The target is the archaeal divalent cation tolerance protein CutA.

Target sequence: MPADPDIYKIGVNIPAEFLEKLMDSVNDVMEPLYPNYDRTYMYWPVKGTWRPLPGANPYNGTVGKIEVADEMRIEFAVKKKDLEKVVRMIAEVHPYEEPAIDVIPMISWRSLTPSDAD

Starting nanobody sequence: QVQLVESGGGLVQAGGSLRLSCAASGFTISGANVYWYRQAPGKEREWVAAIYGRFGDTRYADSVKGRFTISRDNAKNTVYLQMNSLKPEDTAVYYCNVIKPYIIGGPDNYWGQGTQVTVSA

Co-folded model of the target and the binder:
């Protein structure tokens, strides 16, 4: 892992009715990664699944019964300088008390293909 | 049971001010996200402002930044929208929307009945 990566990949699952709010609110607090484009995300439908175990106090579902829910997965890149603001905003907008926000250090592909200054 | 009661709307001249209230019952408002939306006749509903439950941050639509302020009074379990420097284009029915946090199963999503704001030239 680089000791101090310049960009991070963010990923999170969210119910579809909150996706637009998330995209708009995140865009408000981050600098565009590429010039002349903002609001750049990738998202797709997913299924979430879980089974409450003995000792769980299931709000929705039954101990021992597999549950399935529809959600949207959204992924995008963010500069390190905006990382804290973006993660904070996701947690603000997200309807879950404990959203699963993935924060993954990245190596920019351009750093691996430096151009010759000649 | 969650109930939302909006109040504070009315008729005001351009440049004037109004304060809208959204009083909640059935939960503590400090833990929920609260949004203000507005809808003018023949137009789609548009987002105006938000106050978030987790960290207390606020957000505003570009059309109202610097003129509107959203706030929360935990003692009264109420969210306010202070609207200053009102313009005729602010004329709309204003709605309070509350999203309660949840663990699994989807969010509770509550809407108030709306309060009319009319700004005359």
């Amino acid at each position: 892992m680089p000791a101090d990566p310049d960009i991070y990949k963010i990923g999170v699952n969210i119910p579809a009715e909150f996706l637009e709010k998330l995209m708009d609110s995140v865009n408000d607090v981050m600098e565009p990664l590429y010039p002349n484009y903002d609001r750049t995300y990738m998202y797709w439908p997913v299924k979430g699944t879980w089974r409450p175990l003995p000792g769980a106090n299931p709000y929705n579902g039954t101990v021992g019964k597999i549950e399935v829910a529809d959600e949207m997965r959204i992924e995008f890149a963010v500069k390190k300088k905006d990382l804290e603001k973006v993660v904070r905003m996701i947690a603000e907008v997200h309807p879950y008390e404990e959203p699963a926000i993935d924060v993954i250090p990245m190596i920019s592909w351009r750093s691996l293909t430096p151009s010759d200054a000649d | 049971q969650v109930q939302l009661v909006e109040s504070g709307g009315g008729l005001v001249q351009a440049g004037g001010s109004l304060r809208l209230s959204c009083a909640a019952s059935g939960f503590t408002i400090s833990g929920a996200n609260v949004y203000w939306y507005r809808q003018a006749p023949g137009k789609e509903r548009e987002w105006v402002a938000a106050i978030y439950g987790r960290f207390g941050d606020t957000r505003y639509a570009d059309s109202v930044k610097g003129r509107f302020t959203i706030s929360r009074d935990n003692a009264k379990n109420t969210v306010y929208l202070q609207m200053n420097s009102l313009k005729p284009e602010d004329t709309a029915v204003y709605y309070c929307n509350v999203i309660k946090p949840y663990i699994i199963g989807g969010p509770d999503n509550y809407w108030g009945q709306g309060t009319q704001v009319t700004v005359s030239a």

All structures and outcomes here are computed predictions, not measurements.

## Variant 1

Q: Binder Tyr102 rests against target Pro95 and Tyr96 and pairs backbones with Pro95 and Glu97. In the model, does p.Tyr102His tighten or loosen the complex?

A: It tightens the modelled complex, giving a new working design. His102 keeps the Glu97 bond and meets target Tyr59, which also hydrogen-bonds to binder Pro107's backbone. The smaller ring may let the loop settle differently.

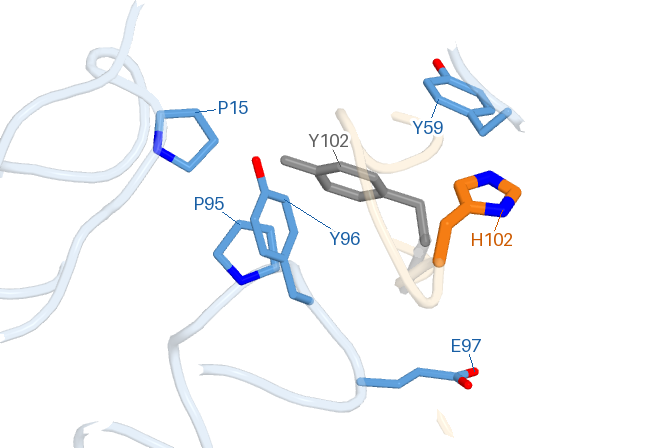
p.Tyr102His near target Tyr59, Pro95 and Glu97, with the old side chain gray, the new orange and target residues blue. Dashes in these pictures mark polar contacts in a single prediction; the text counts only contacts that most of the models share.

## Variant 2

Q: Binder Tyr35 touches target Lys21, Tyr52 covers target Met89, Glu92 and Val93, and Arg54 hydrogen-bonds to the target backbone. Are p.Tyr35Lys, p.Tyr52Phe and p.Arg54Lys together expected to enhance or reduce affinity?

A: They are expected to reduce it sharply, leaving no reliable pose. Repulsion from target Lys21 and lost arginine bonds could both contribute.

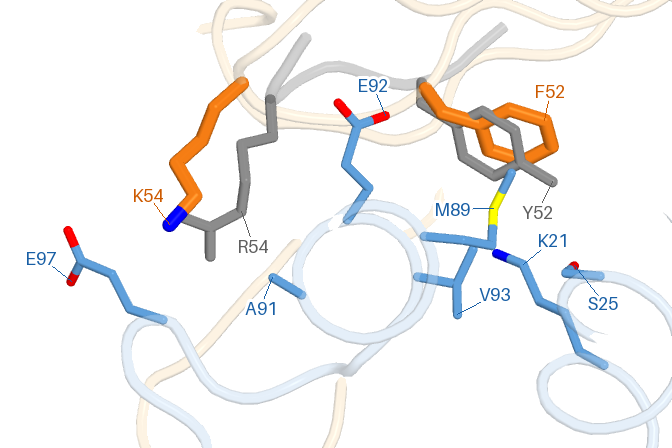
p.Arg54Lys and p.Tyr52Phe near target Met89, Ala91 and Glu92.

## Variant 3

Q: Binder His102 contacts target Tyr59 and Glu97, while Gly105 and Gly106 graze target Tyr59 and Tyr96. Is binding preserved with p.His102Glu, p.Gly105Pro and p.Gly106Ser?

A: No, predicted binding is reduced, and the binder's placement becomes uncertain. An acid near target Glu97 or a stiffer loop may be responsible.

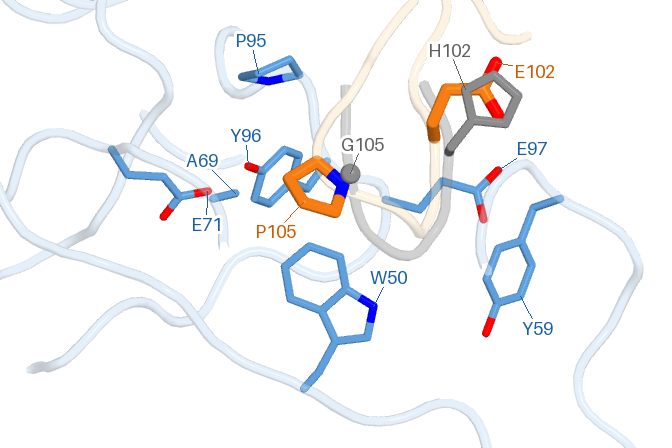
p.His102Glu and p.Gly105Pro near target Tyr59, Tyr96 and Glu97.

## Variant 4

Q: Binder Arg59 forms a salt bridge with target Asp28, hydrogen-bonds to Ser25 and touches Met89. How would p.Arg59Ser change the interaction?

A: It is predicted to weaken it greatly, with no convincing complex. Serine probably lacks the reach and charge to engage these helical residues.

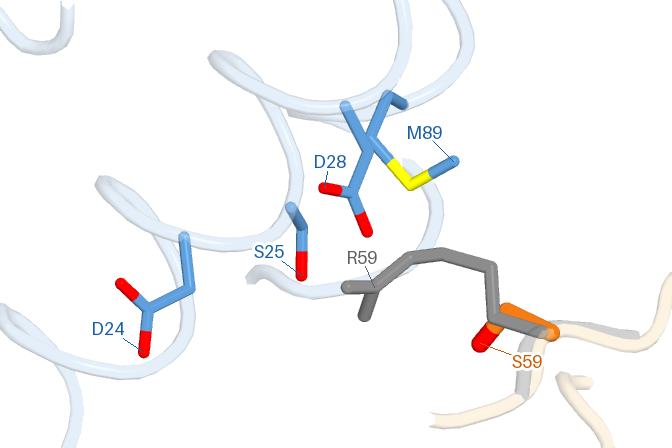
p.Arg59Ser, overlaid on the earlier pose, near target Ser25, Asp28 and Met89.

## Variant 5

Q: Binder Tyr52 lies against target Met89, Glu92 and Val93, and Ile104 against target Trp50. What is the expected outcome of p.Tyr52Asn with p.Ile104Phe?

A: Greatly diminished binding is expected, with no dependable pose. Asparagine may cover the helix poorly, or phenylalanine may crowd Trp50.

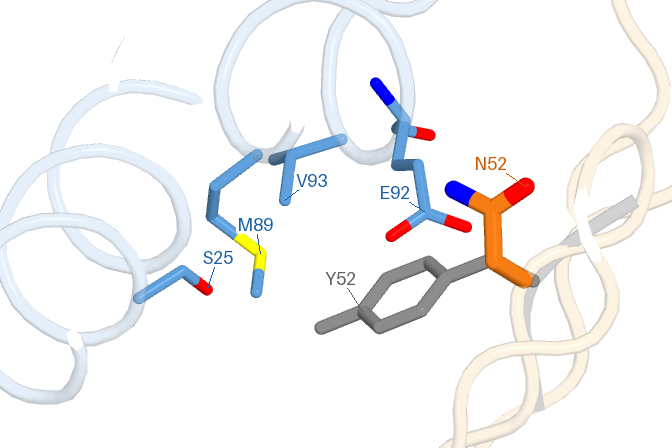
p.Tyr52Asn, overlaid on the earlier pose, near target Met89, Glu92 and Val93.

## Variant 6

Q: Binder Phe55 leans on target Arg88 and Glu92, while Pro107 contacts target Phe18, Pro95 and Tyr59. How would you describe the impact of p.Phe55Tyr with p.Pro107Gly?

A: Positive, by prediction, and both join the working design. Tyr55 keeps the same packing, while Gly107 gives up most contact. Binder Tyr37 and Ile99 now touch target Lys21, and His102 pairs backbones with target Pro95, suggesting a compensating shift.

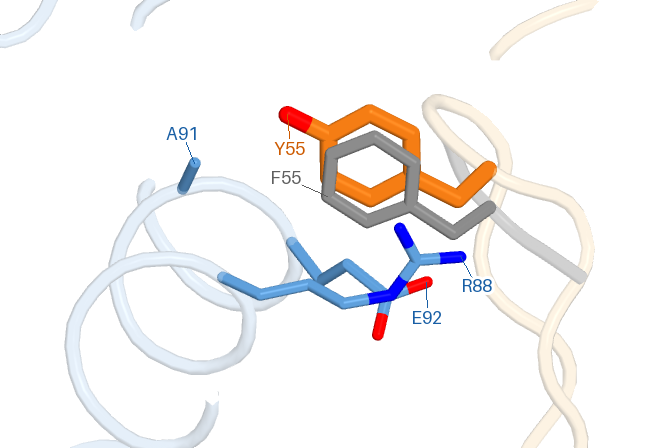
p.Phe55Tyr near target Arg88, Ala91 and Glu92.

## Variant 7

Q: Binder Tyr55 sits against target Arg88 and Glu92. In the model, does p.Tyr55Arg tighten or loosen the complex?

A: It loosens the modelled complex severely, and no trustworthy pose emerges. Replacing a ring with a positive charge beside Arg88 probably costs packing and adds repulsion.

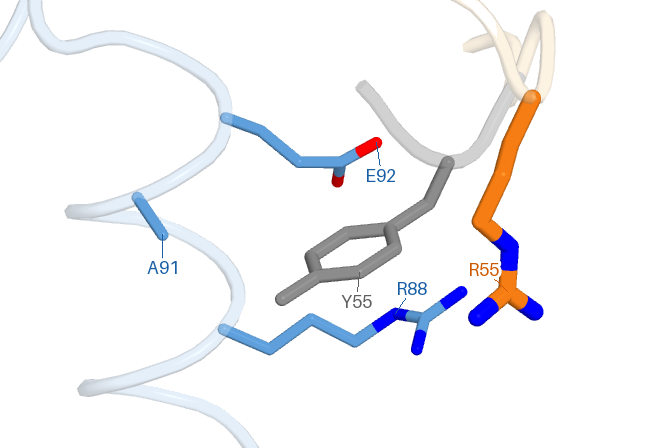
p.Tyr55Arg, overlaid on the earlier pose, near target Arg88 and Glu92.

## Variant 8

Q: Binder Gly56 skims target Glu92, Asp57 forms a salt bridge with target Arg88, and Gly105's backbone bonds to target Asn60. Are p.Gly56His, p.Asp57His and p.Gly105Trp expected to enhance or reduce affinity?

A: A large reduction is expected, with the docking unresolved. Losing the acid and replacing glycines with bulky rings are both plausible causes.

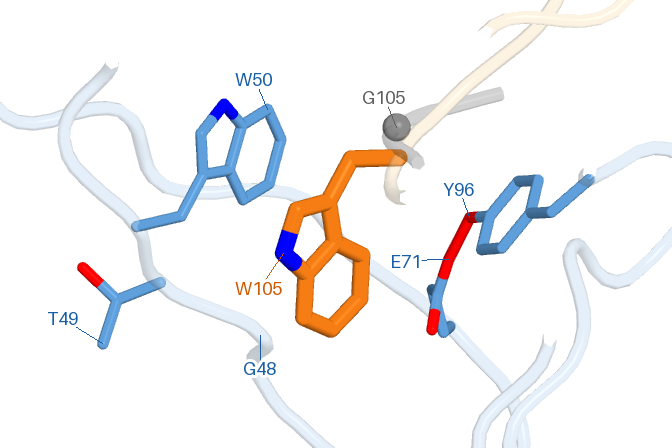
p.Gly105Trp near target Trp50, Glu71 and Tyr96.

## Variant 9

Q: Binder Asp57 pairs with target Arg88 and touches the like-charged Glu92; binder Tyr110 has no stable partner. Is binding preserved with p.Asp57Glu and p.Tyr110Phe?

A: No, computed binding is reduced. Glu57 keeps the salt bridge but loses packing against Glu92 while staying near its charge. Phe110 remains unengaged. The longer acid may fit less well, though neither mutation is tested alone.

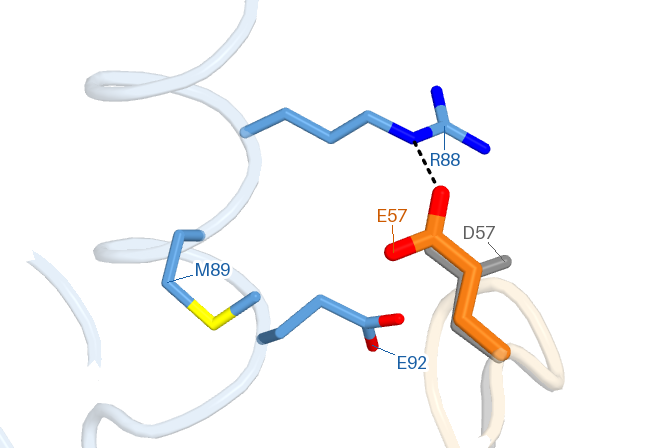
p.Asp57Glu near target Arg88, Met89 and Glu92.

## Variant 10

Q: Binder Arg54 hydrogen-bonds to the target backbone at Ala91, Tyr96 and Glu97, and Ile103 pairs backbones with target Glu98. How would p.Arg54Ile with p.Ile103Val change the interaction?

A: They would weaken it greatly in the model, which finds no credible pose. Isoleucine's side chain cannot donate hydrogen bonds, a likely but unisolated cause.

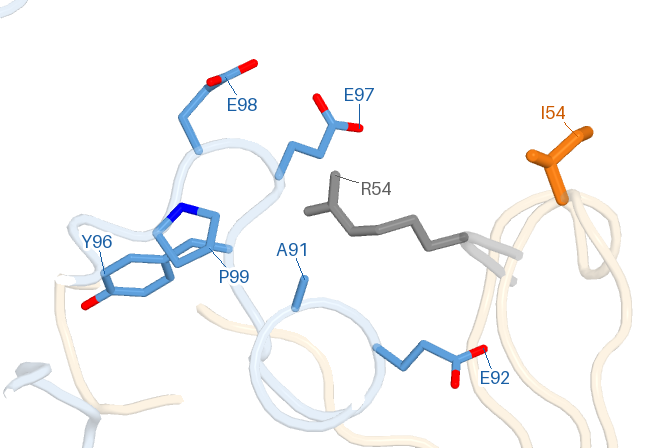
p.Arg54Ile, overlaid on the earlier pose, near target Ala91, Tyr96 and Glu97.

## Variant 11

Q: Binder Pro101 rests on target Glu97. What is the expected outcome of p.Pro101Lys?

A: Greatly improved binding is expected, and the working design takes it. Lys101 hydrogen-bonds to the target backbone at Ala91, Glu92 and His94 and lies along Pro95 and Glu97. Binder Arg54 gains a salt bridge to Glu97. Lysine's positive tip probably suits the carbonyl oxygens exposed where this helix ends.

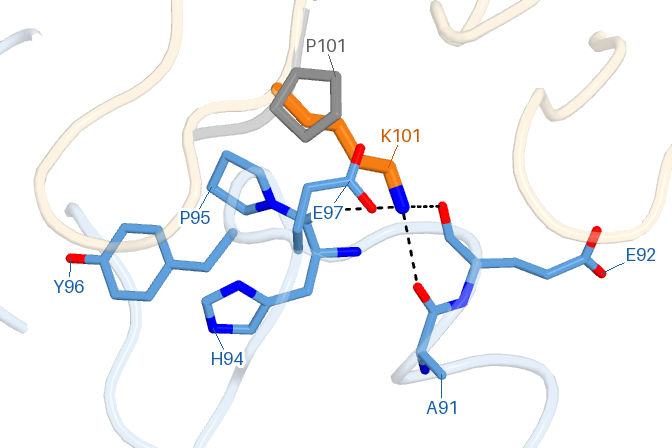
p.Pro101Lys near target Ala91, Glu92 and His94.

## Variant 12

Q: Binder Tyr35 touches target Lys21, Tyr52 covers target Met89, Glu92 and Val93, and Gly105 bonds to target Asn60. How would you describe the impact of p.Tyr35Leu, p.Tyr52Arg and p.Gly105Asp?

A: Strongly negative, by prediction, with no clear binding arrangement. Losing aromatic packing may matter, but the effects cannot be separated.

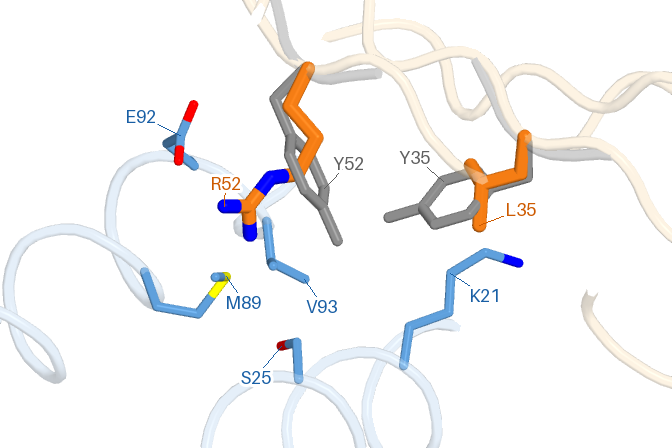
p.Tyr52Arg and p.Tyr35Leu, overlaid on the earlier pose, near target Lys21, Met89 and Val93.

## Variant 13

Q: Binder Tyr35 meets target Lys21, Asp57 pairs with target Arg88, and Gly106 brushes the target's loops. In the model, do p.Tyr35His, p.Asp57His and p.Gly106Ala tighten or loosen the complex?

A: They loosen the modelled complex considerably. His35 has no lasting contact, His57 touches target Met89 and Glu92 without a salt bridge, and Ala106 only grazes target Tyr96. The losses probably add up.

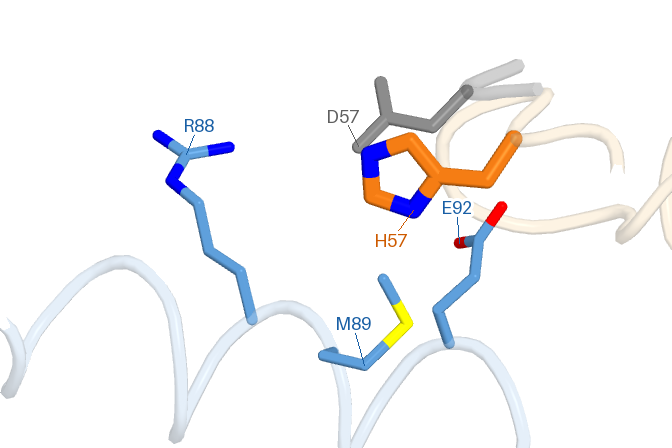
p.Asp57His near target Arg88, Met89 and Glu92.

## Variant 14

Q: Binder Arg54 and Arg59 form salt bridges with target Glu97 and Asp28, respectively. Is p.Arg54Leu with p.Arg59Gln expected to enhance or reduce affinity?

A: It is expected to reduce it. Leu54 still touches target Ala91, and Gln59 hydrogen-bonds to target Ser25 and Asp28. These neutral contacts seem to replace the charged ones only partly.

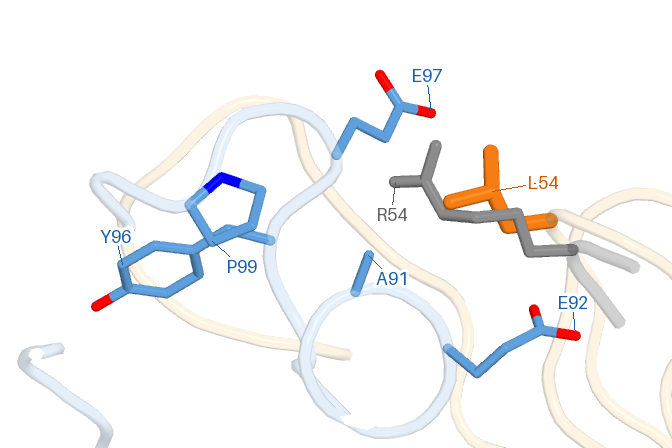
p.Arg54Leu near target Ala91, Glu92 and Glu97.

## Variant 15

Q: Binder Tyr55 contacts target Arg88 and Glu92, Ile103 pairs backbones with target Glu97 and Glu98, and Gly107 skims target Phe18 and Pro95. Is binding preserved with p.Tyr55Phe, p.Ile103Val and p.Gly107Asn?

A: Yes, predicted binding is essentially preserved, and the working design stays. Phe55 and Val103 retain those contacts, while Asn107 engages target Phe18, Pro95 and Tyr59. Hydrogen bonds lost elsewhere may offset the gain.

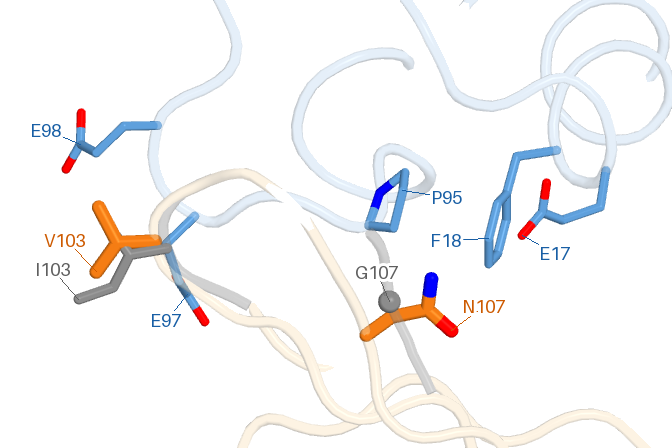
p.Ile103Val and p.Gly107Asn near target Phe18, Pro95 and Glu98.

## Variant 16

Q: Binder Ile103 bonds backbone to backbone with target Glu97 and Glu98. How would p.Ile103Phe change the interaction?

A: It is predicted to change little and is not adopted. Phe103 keeps those bonds and adds packing against Glu98. A contact made mainly by backbone probably tolerates different side chains.

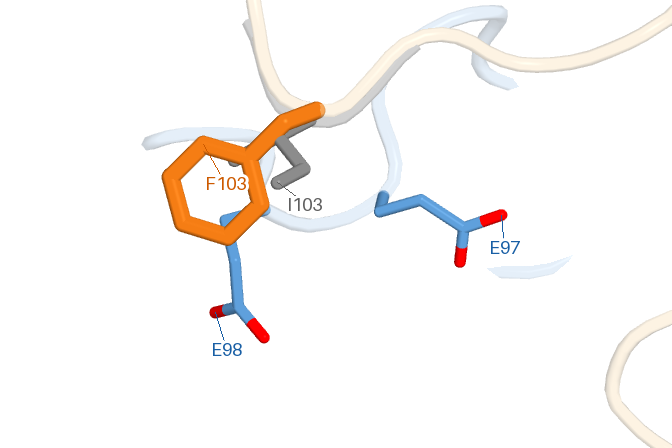
p.Ile103Phe near target Glu97 and Glu98.

## Variant 17

Q: Binder Ile103 bonds to target Glu97 and Glu98, while Gly106 and Gly107 hardly reach the target surface around Phe18, Asn60 and Pro95. What is the expected outcome of p.Ile103Met, p.Gly106Ser and p.Gly107Trp?

A: Improved binding is expected, and all three enter the working design. Met103 trades its backbone bonds for packing, Ser106 meets target Asn60, and Trp107 spreads over target Pro15, Glu17, Phe18, Pro95 and Tyr96. Covering this largely nonpolar patch may help, though no mutation can be credited alone.

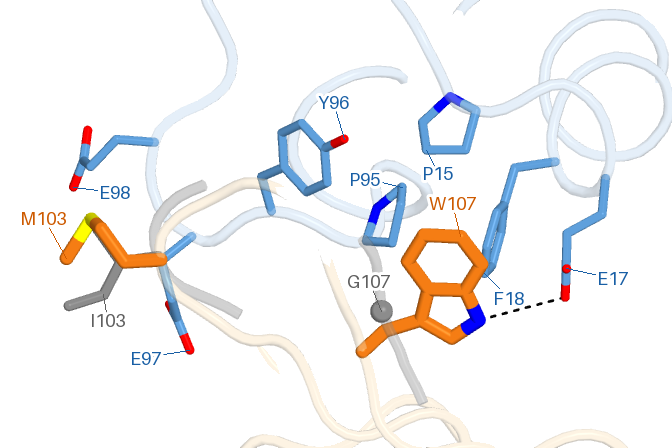
p.Ile103Met and p.Gly107Trp near target Phe18, Pro95, Tyr96 and Glu98.

## Variant 18

Q: Binder Asp57 pairs with target Arg88, Gly105's backbone bonds to target Tyr96, and Trp107 covers the patch around target Phe18. How would you describe the impact of p.Asp57Lys, p.Gly105Phe and p.Trp107Phe?

A: Negative, according to the model. Phe105 gains contacts including target Trp50 and Glu71, but binder Ile104 leaves Trp50, Lys57 lacks the salt bridge, and Phe107 misses target Tyr96. The losses apparently outweigh the gains.

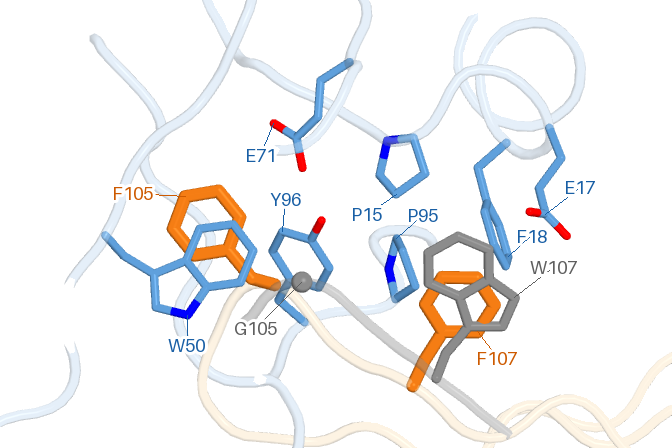
p.Trp107Phe and p.Gly105Phe near target Phe18, Trp50 and Tyr96.

## The resulting design

Variant 17 is the best overall, with far better predicted binding than the start. Relative to that sequence, it carries p.Phe55Tyr, p.Pro101Lys, p.Tyr102His, p.Ile103Met, p.Gly106Ser and p.Pro107Trp.

Final sequence: QVQLVESGGGLVQAGGSLRLSCAASGFTISGANVYWYRQAPGKEREWVAAIYGRYGDTRYADSVKGRFTISRDNAKNTVYLQMNSLKPEDTAVYYCNVIKKHMIGSWDNYWGQGTQVTVSA

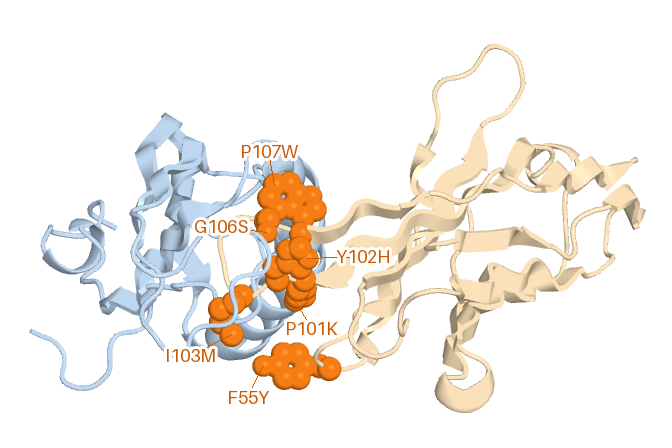
The final complex, with the target pale blue, the binder pale orange and changed side chains as orange spheres.

The predictions favor a binder that grips the target's helix end and loop from Ala91 to Glu97. Lysine at binder position 101 and histidine at 102 each help as single mutations, and Arg54 supplies further hydrogen bonds to the target backbone.

Along the helices, they favor matched charges: binder Arg59 opposite target Asp28, and binder Asp57 opposite target Arg88. Tyrosines at binder positions 35 and 52 and tyrosine or phenylalanine at 55 provide packing. Binder position 103 accepts several hydrophobic side chains, and Trp107 appears to suit the patch around target Phe18.

The clearest things to avoid in the binder are serine at 59 and arginine at 55. Replacing Tyr35, Tyr52, Arg54, Asp57 or Gly105 also consistently accompanies weaker predicted binding, although that evidence comes only from combined mutations.